The target is a DUF413 domain-containing protein from Vibrio.

Target sequence: MKHIQFRMGQHQFEDHENFPDGFVESGHFTDAEEEMLVYWGETMMALACGELEPVNEEEAHFIFILAHPKLAMSPLEKVWLKYCDITCGSYLATESLRKKTFENKAYLRGRL

Starting minibinder: MSREELKKLAEEVIKILKKHGVKLKNPEFKPKESDYPADSIYAEITDEEKVSKILVEIGKKLKVILDFVYGKNLIVAFLIGEDEVLQIRFELQ

The predicted pose of the binder on its target:
């Protein structure tokens, strides 16, 4: 059974600066990709910049792949990375979302 | 790391979690699906510091690369292979 836990945004996501006529009209996105950006783009942006904390494993995985884009799996993750590539945006998750684990990460990679 | 190797790794991780008295959910494991991005182990924990100590042990003992995402009432750890990831969802009680 298909189940999407990823929260929709409170507002439709837009980017008139980069896509003044909309995502599909730009020629870069399909109708399905536009739907994902419109309904989930606000949440994806907020998670990516650290303004929103993840509340489930799908959102946590989204933040994770921003540092590990080759491991992107879901359609939302792929469309977000595509959006960032086209707009020259950053993939990076903020350090504030990951600061508690920084020393553990160094240990686990065998670093001193 | 292949998908089969990740499943074996998951079994070893579950054993380590159980040895530390970590309460696993039912089901304790959810496999990757088309709309679900990674094989996942579901655990509950009351002590956040215990999570970091257990994950350090897992990384060293099983010789895996780890990364983390810290969320609202959860910590999700990612055991990173070449093409696959195993995640551990710790729900903070």
């Amino acid at each position: 059974m298909k189940h999407i836990q990823f929260r929709m945004g409170q507002h439709q996501f837009e980017d008139h600066e980069n896509f003044p006529d909309g995502f599909v009209e730009s020629g870069h996105f399909t109708d399905a990709e536009e739907e994902m950006l419109v309904y989930w783009g606000e949440t994806m942006m907020a998670l990516a910049c650290g303004e929103l904390e993840p509340v489930n494993e799908e959102e946590a995985h989204f933040i994770f792949i921003l540092a590990h884009p080759k491991l992107a799996m879901s359609p939302l993750e792929k469309v977000w990375l595509k959006y960032c590539d086209i707009t020259c945006g950053s993939y990076l998750a903020t350090e504030s979302l990951r600061k508690k684990t920084f020393e553990n990460k160094a240990y686990l990679r065998g670093r001193l | 790391m292949s998908r089969e190797e990740l499943k074996k790794l998951a079994e070893e991780v579950i054993k380590i979690l159980k040895k530390h008295g970590v309460k696993l959910k039912n089901p304790e494991f959810k496999p990757k699906e088309s709309d679900y991005p990674a094989d996942s182990i579901y655990a509950e924990i009351t002590d956040e510091e215990k999570v970091s100590k257990i994950l350090v042990e897992i990384g060293k003992k099983l010789k895996v690369i780890l990364d983390f995402v810290y969320g609202k009432n959860l910590i999700v750890a990612f055991l990173i292979g070449e093409d696959e990831v195993l995640q551990i969802r710790f729900e903070l009680q």

Every structure and binding outcome here is computed, and none has been measured.

What happens when the starting binder, our first baseline, takes the swaps V56→L + I80→L?

Result: The design underperforms in silico. Binder V56 rests against target L108, and binder I80 against target F64. Both positions stay hydrophobic, but no reliable pose emerges to show which change in shape matters.

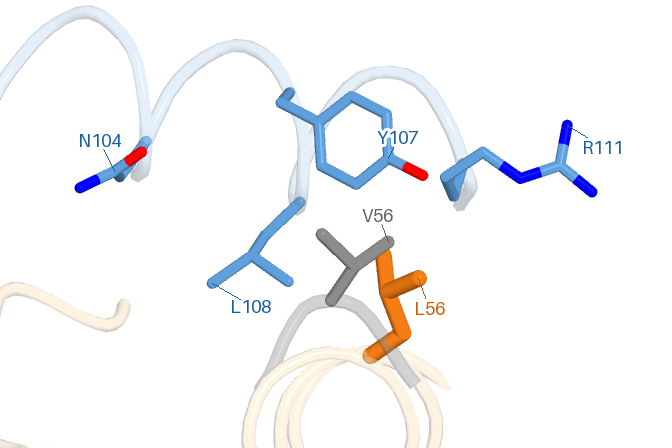
V56→L near target L108 and R111, with the old side chain gray, the new one orange and target residues blue. Here and below, any dashes link polar atoms that lie close in one sampled model; only those that persist from model to model count as bonds in the text.

How does F68→L + Q87→V compare?

Result: Predicted affinity is about the same, so the baseline stays. The binder's F68 ring lies against target N104 and L108, whereas leucine only grazes target F102 in a shifted pose. Valine gives up faint contacts with target E57 and H61. The contacts don't explain why these losses are tolerated.

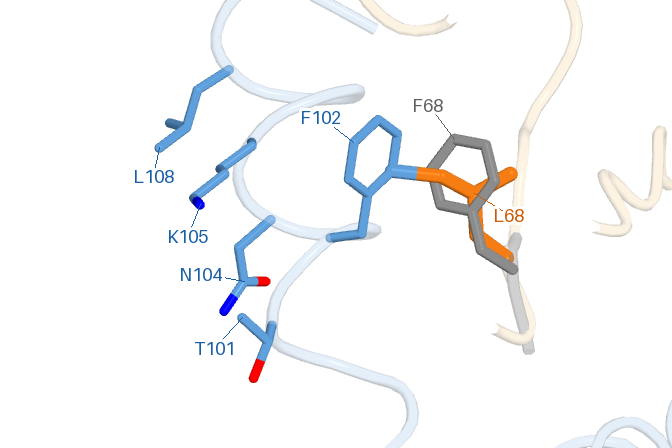
F68→L beside target F102, N104 and L108.

What about two loop swaps, D35→Q + V64→F?

Result: The predicted effect is neutral, and neither is kept. Binder position 35 meets target K2 with or without its negative charge, and binder position 64 has no lasting target contact as either valine or phenylalanine.

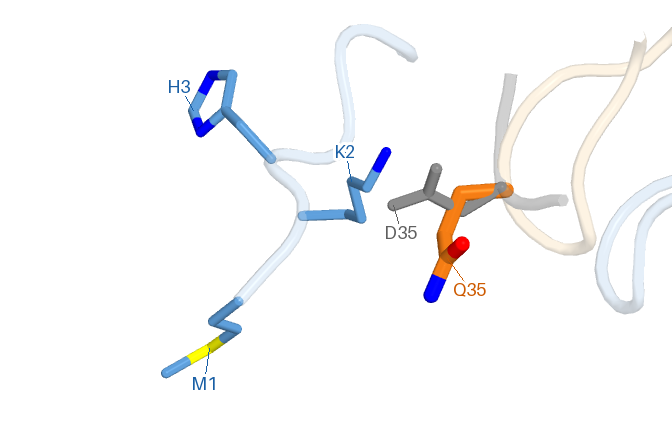
D35→Q alongside target M1, K2 and H3.

What does V56→K + Y70→V do?

Result: Predicted affinity rises sharply, and both swaps enter the baseline. Binder position 56, on the second helix, loses its contact with target L108. On the second strand, binder V70 brushes target P54, as the tyrosine does, and also target N104. These contacts hardly explain the gain, but the pose shifts, so the pair may let the binder settle more favorably.

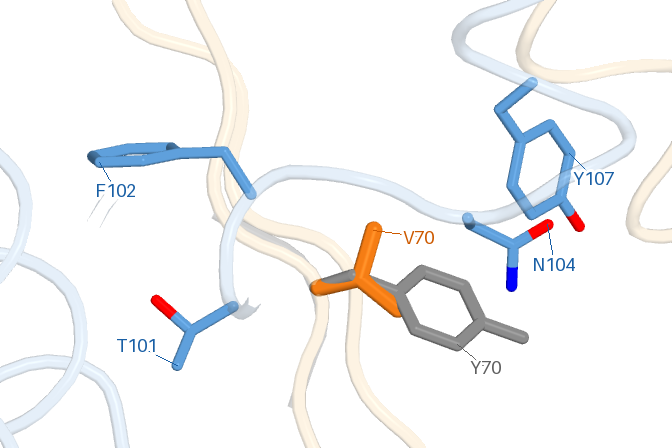
Y70→V near target F102 and N104, with the old binder overlaid on the new pose.

Where does A38→S + V69→G land?

Result: It underperforms by a wide margin in silico and cannot be placed with confidence. Binder A38 only skims target H61, but binder V69 nestles among target A60, I63 and F64. Glycine probably leaves that hydrophobic patch uncovered and loosens the strand.

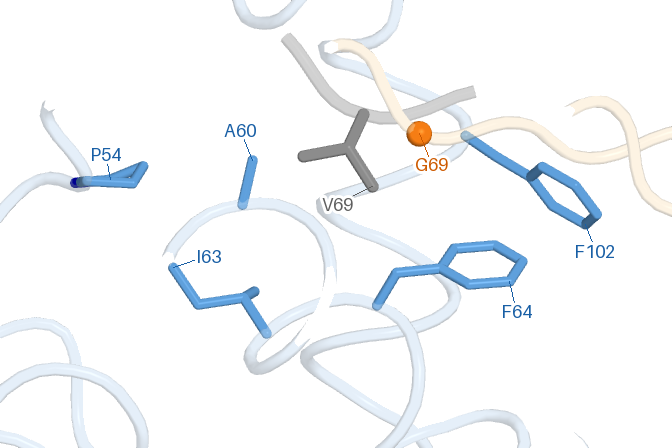
V69→G facing target A60, I63 and F64.

How does the binder respond to E48→L + V70→K?

Result: The predicted effect is strongly negative. In the baseline, binder E48 lightly touches target Y107, and binder V70 does the same with target P54 and N104. Removing an acid and adding a base may upset the charge balance, though there is no dependable pose to check.

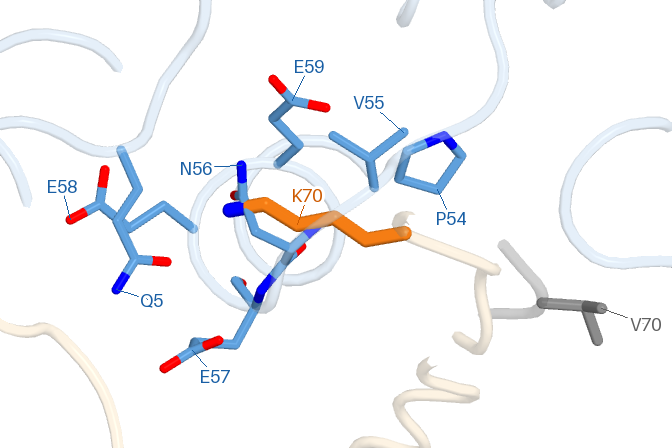
V70→K overlaid on the baseline pose, near target P54, V55 and N56.

And E49→Y + L66→E?

Result: Predicted affinity falls steeply, with no trustworthy pose. Neither binder residue steadily touches the target in this baseline, so lost contacts are no explanation. Glutamate may be a poor substitute for a hydrophobic strand residue.

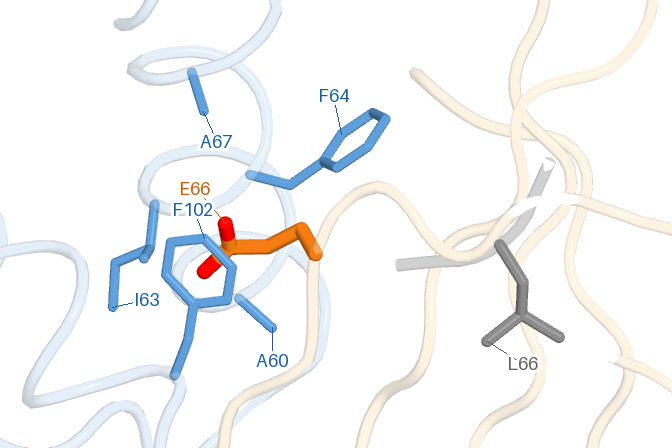
L66→E overlaid on the baseline pose, near target I63, F64 and F102.

What comes of G71→R + V76→L?

Result: The design heavily underperforms in silico, and its placement is uncertain. Binder G71 lies just within reach of target E53 and P54, while binder V76 sits against target A60. Both swaps add bulk, so crowding is plausible at either site.

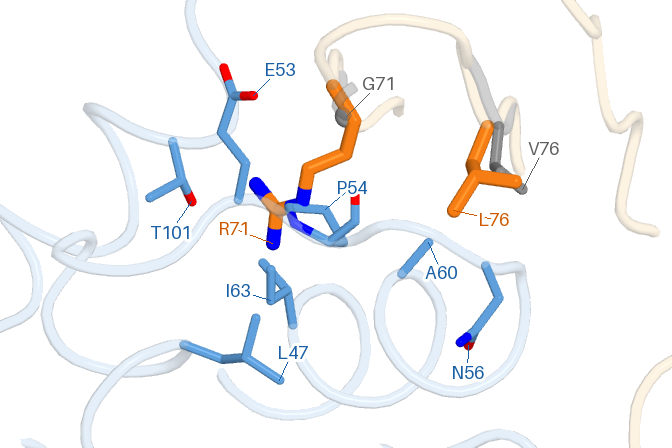
G71→R and V76→L overlaid on the baseline pose, near target E53, P54 and A60.

How does G71→Y + Q87→I fare?

Result: Predicted affinity falls a long way, and no clear pose forms. Binder Q87 only grazes target E57 and H61, and valine there is tolerated in an earlier pair. That makes the new ring near target E53 and P54 the likelier problem.

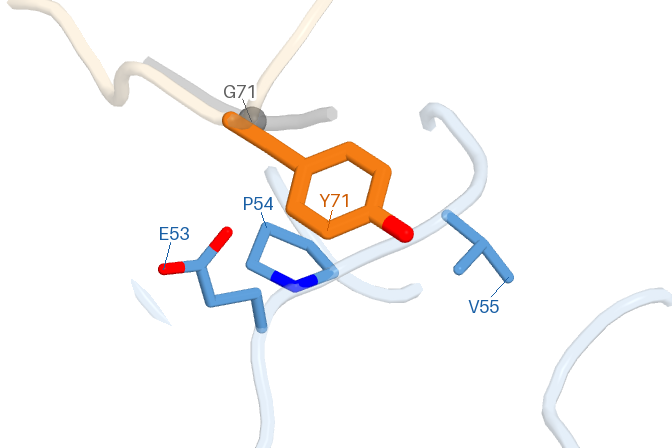
G71→Y next to target E53, P54 and V55.

What is the effect of D67→N + E84→D?

Result: The predicted effect is large and negative, leaving the pose unresolved. Binder D67 leans on target F64 and hydrogen-bonds to target H68, while binder E84 scarcely reaches target L71. Asparagine keeps aspartate's shape but drops its charge, which this site may need.

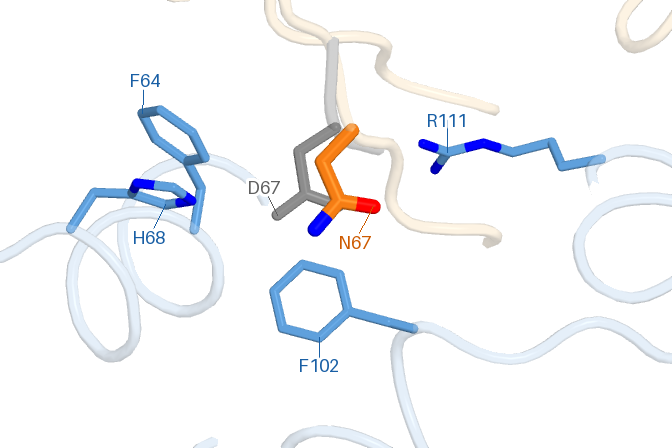
D67→N overlaid on the baseline pose, near target F64 and H68.

What if the swaps are D35→N + L66→E?

Result: This design greatly underperforms in silico, without a reliable pose. Neither binder position has a steady target contact to lose. L66→E has now fared poorly with two different partners, suggesting that its strand does not accommodate an acid there.

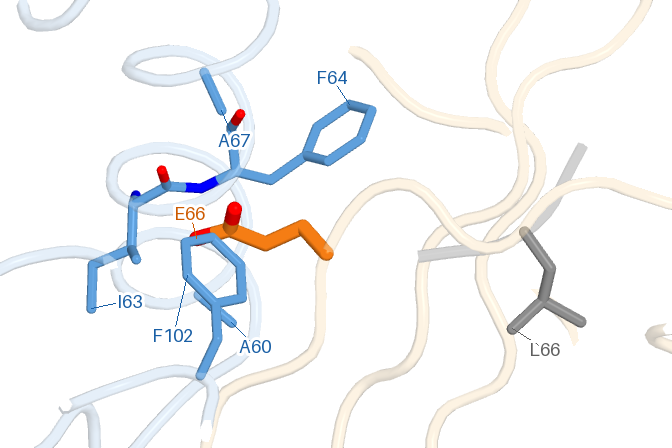
L66→E overlaid on the baseline pose, with target A60, I63 and F64.

How does G59→K + E84→D turn out?

Result: It outperforms the baseline in silico, and both swaps carry forward. Binder position 59 stays clear of the target, and position 84 still just brushes target L71. Elsewhere, binder I75 gains a contact with target L108. Lysine may steady the second helix better than flexible glycine, although neither swap is tested alone.

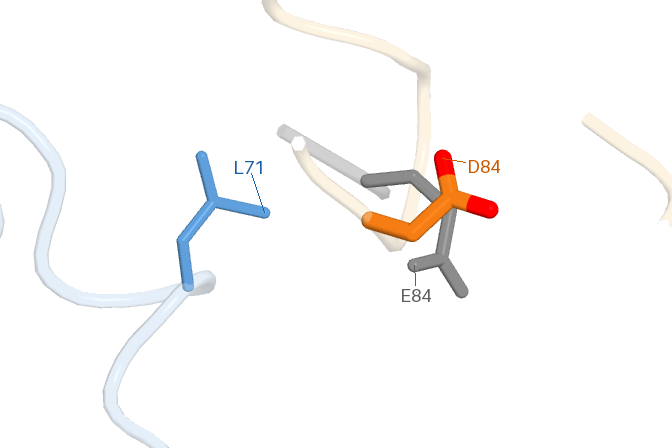
E84→D beside target L71.

What follows from P37→Y + G71→F?

Result: Predicted affinity falls sharply, and the complex has no convincing pose. Binder P37 rests on target H61, and binder G71 skirts target E53, P54 and K105. Arginine, tyrosine and phenylalanine at 71 all accompany large losses, hinting that the spot needs glycine's small size or backbone freedom.

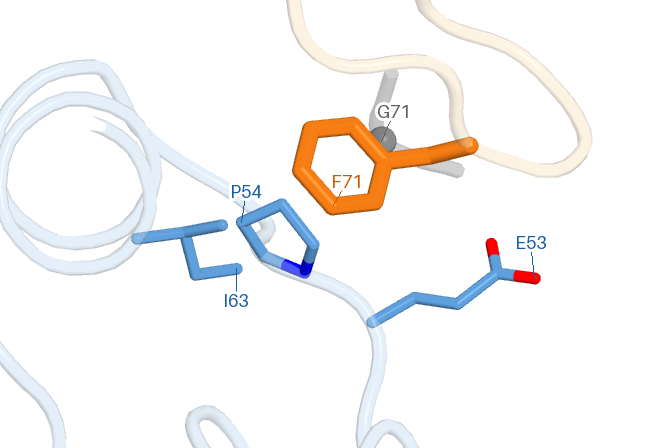
G71→F near target E53, P54 and I63.

What do L74→H + F78→E do on the binder's third strand?

Result: Their predicted effect is strongly negative, with no secure placement. Binder L74 lies against target V55 and N56, and binder F78 covers target H61 and F64. More polar replacements probably spoil this packing, especially a charge beside the target's phenyl ring.

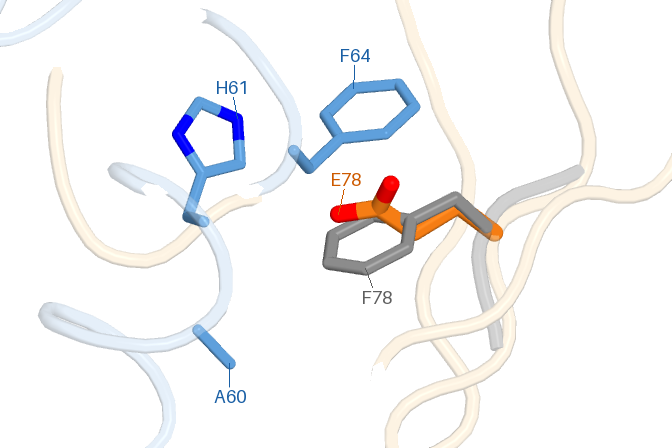
F78→E overlaid on the baseline pose, facing target A60, H61 and F64.

Where does A38→S + E49→W leave things?

Result: Predicted affinity holds roughly level, and the baseline is unchanged. Serine turns a faint contact with target H61 into a hydrogen bond, and tryptophan reaches target R111 as well as Y107. Losses may offset this, as binder D35 and Y36 let go of target K2 and E57, respectively. Tolerance of A38→S here points to V69→G as the likely culprit in their earlier pairing.

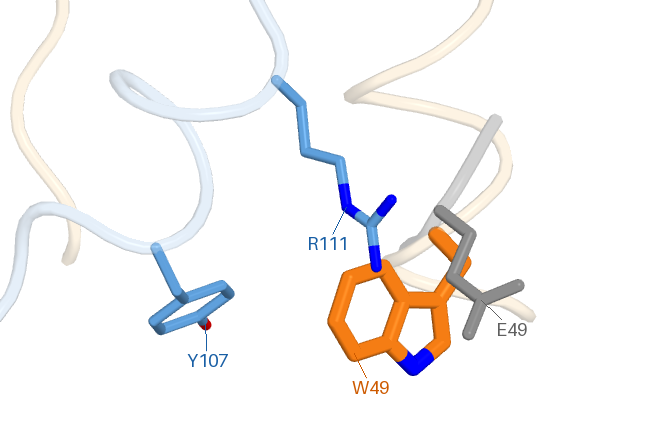
E49→W with target Y107 and R111.

How about E48→Q + R89→N?

Result: Predicted affinity falls. In this baseline, binder E48 forms a salt bridge with target K105 and a hydrogen bond with target Y107, while binder R89 pairs with target E57. The neutral amides lose all of these bonds, which probably outweighs a new salt bridge from binder D67 to target K105.

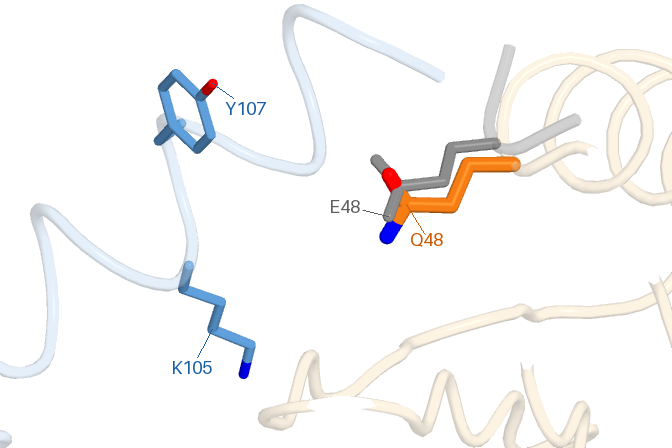
E48→Q near target K105 and Y107.

What happens with P37→E + R89→K?

Result: The design outperforms the baseline in silico and replaces it. Lysine preserves the salt bridge to target E57. Binder position 37 leaves target H61 and only skims target M73, but its neighbors find new partners: binder D35 makes a backbone hydrogen bond with target S74, and binder Y36 settles against target I4 and S74. Removing proline may free the loop to fit better, despite some lost contacts.

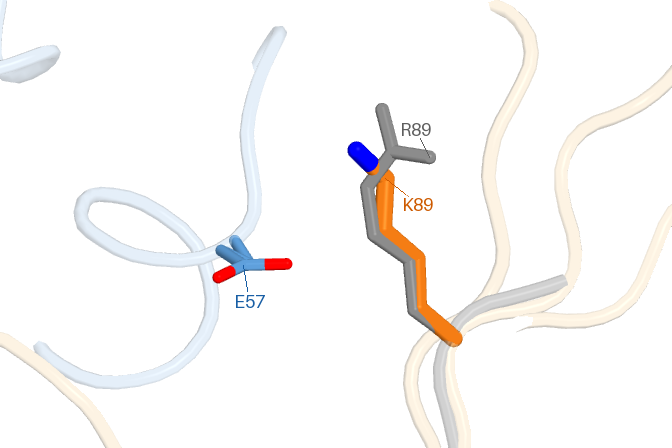
R89→K opposite target E57.

How does E48→R + K72→M compare?

Result: The predicted effect is about neutral, so neither swap stays. Binder E48 by now only grazes target L108, and arginine finds no steady partner. Methionine at binder position 72 retains the contact with target V55 and the backbone hydrogen bond to target P54, which needs no particular side chain.

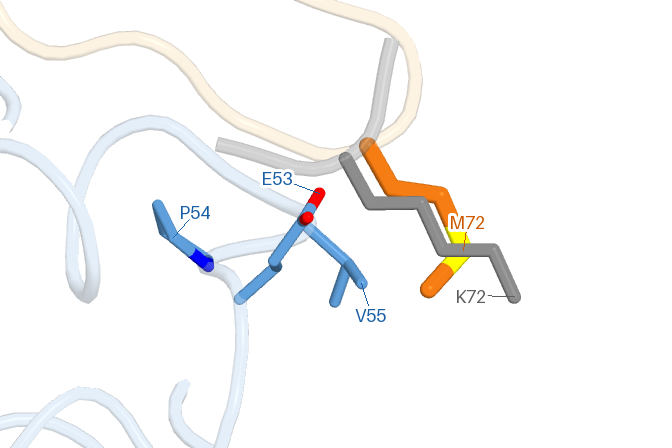
K72→M along target E53, P54 and V55.

What does A38→W + D67→M bring?

Result: Predicted affinity falls steeply. Tryptophan extends binder position 38 from target M73 to E57, E58 and H61, hydrogen-bonding to the histidine. Methionine still touches target H68 but loses aspartate's hydrogen bond to it, along with the salt bridge to target R109 and the contact with target F64. Together with the D67→N design, this suggests that the aspartate matters, though the bulky tryptophan may share the blame.

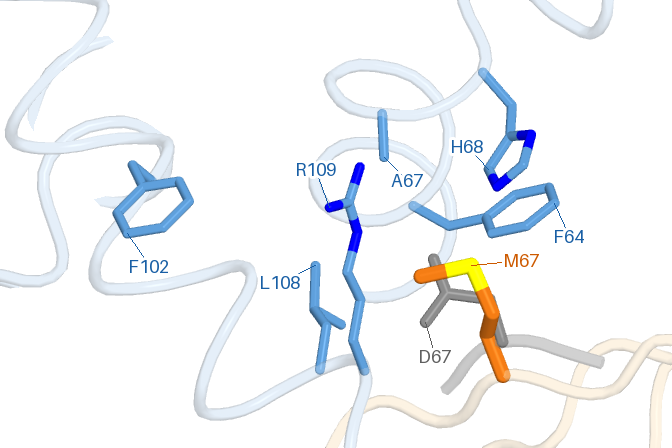
D67→M among target F64, H68 and R109.

The best design overall combines V56→K + Y70→V, G59→K + E84→D and P37→E + R89→K, and it far outperforms the start in silico.

Its sequence: MSREELKKLAEEVIKILKKHGVKLKNPEFKPKESDYEADSIYAEITDEEKVSKILKEIKKKLKVILDFVVGKNLIVAFLIGEDDVLQIKFELQ

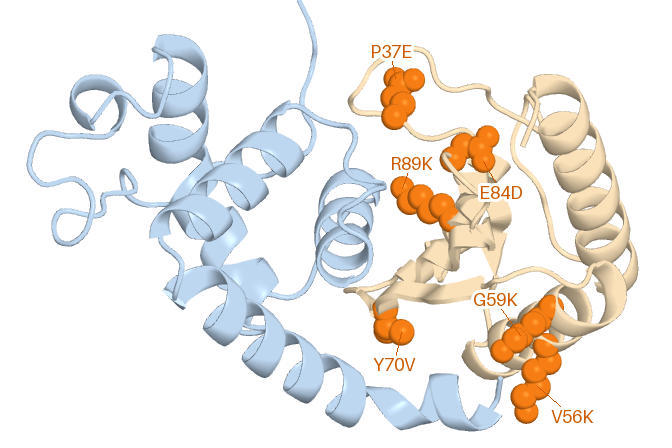
The whole final complex, with the target pale blue, the binder pale orange and side chains that differ from the start as orange spheres.

The predictions favor a binder whose strands lay hydrophobic side chains over the target helix bearing A60, H61, I63 and F64. Binder V69, V76, F78, I80 and V85 do that job, with L74 against target V55 and N56. Binder F68, V70 and I75 cover a second patch around target L108, while L55 and K56 on the binder's helix reach target L112.

Around this core, the favored polar groups are an aspartate at binder position 67 for target H68 and R109, and a positive charge at 89 that joins binder Y42 in holding target E57. Binder E49, S52 and K56 engage target R111. Backbone hydrogen bonds from binder positions 35 and 72 fasten the loops, and the binder's Y36 ring rests near target S74.

The predictions disfavor bulk at binder position 71, glycine at 69, glutamate at 66 or 78, and loss of the charge at 67, though each lesson is inferred from paired swaps.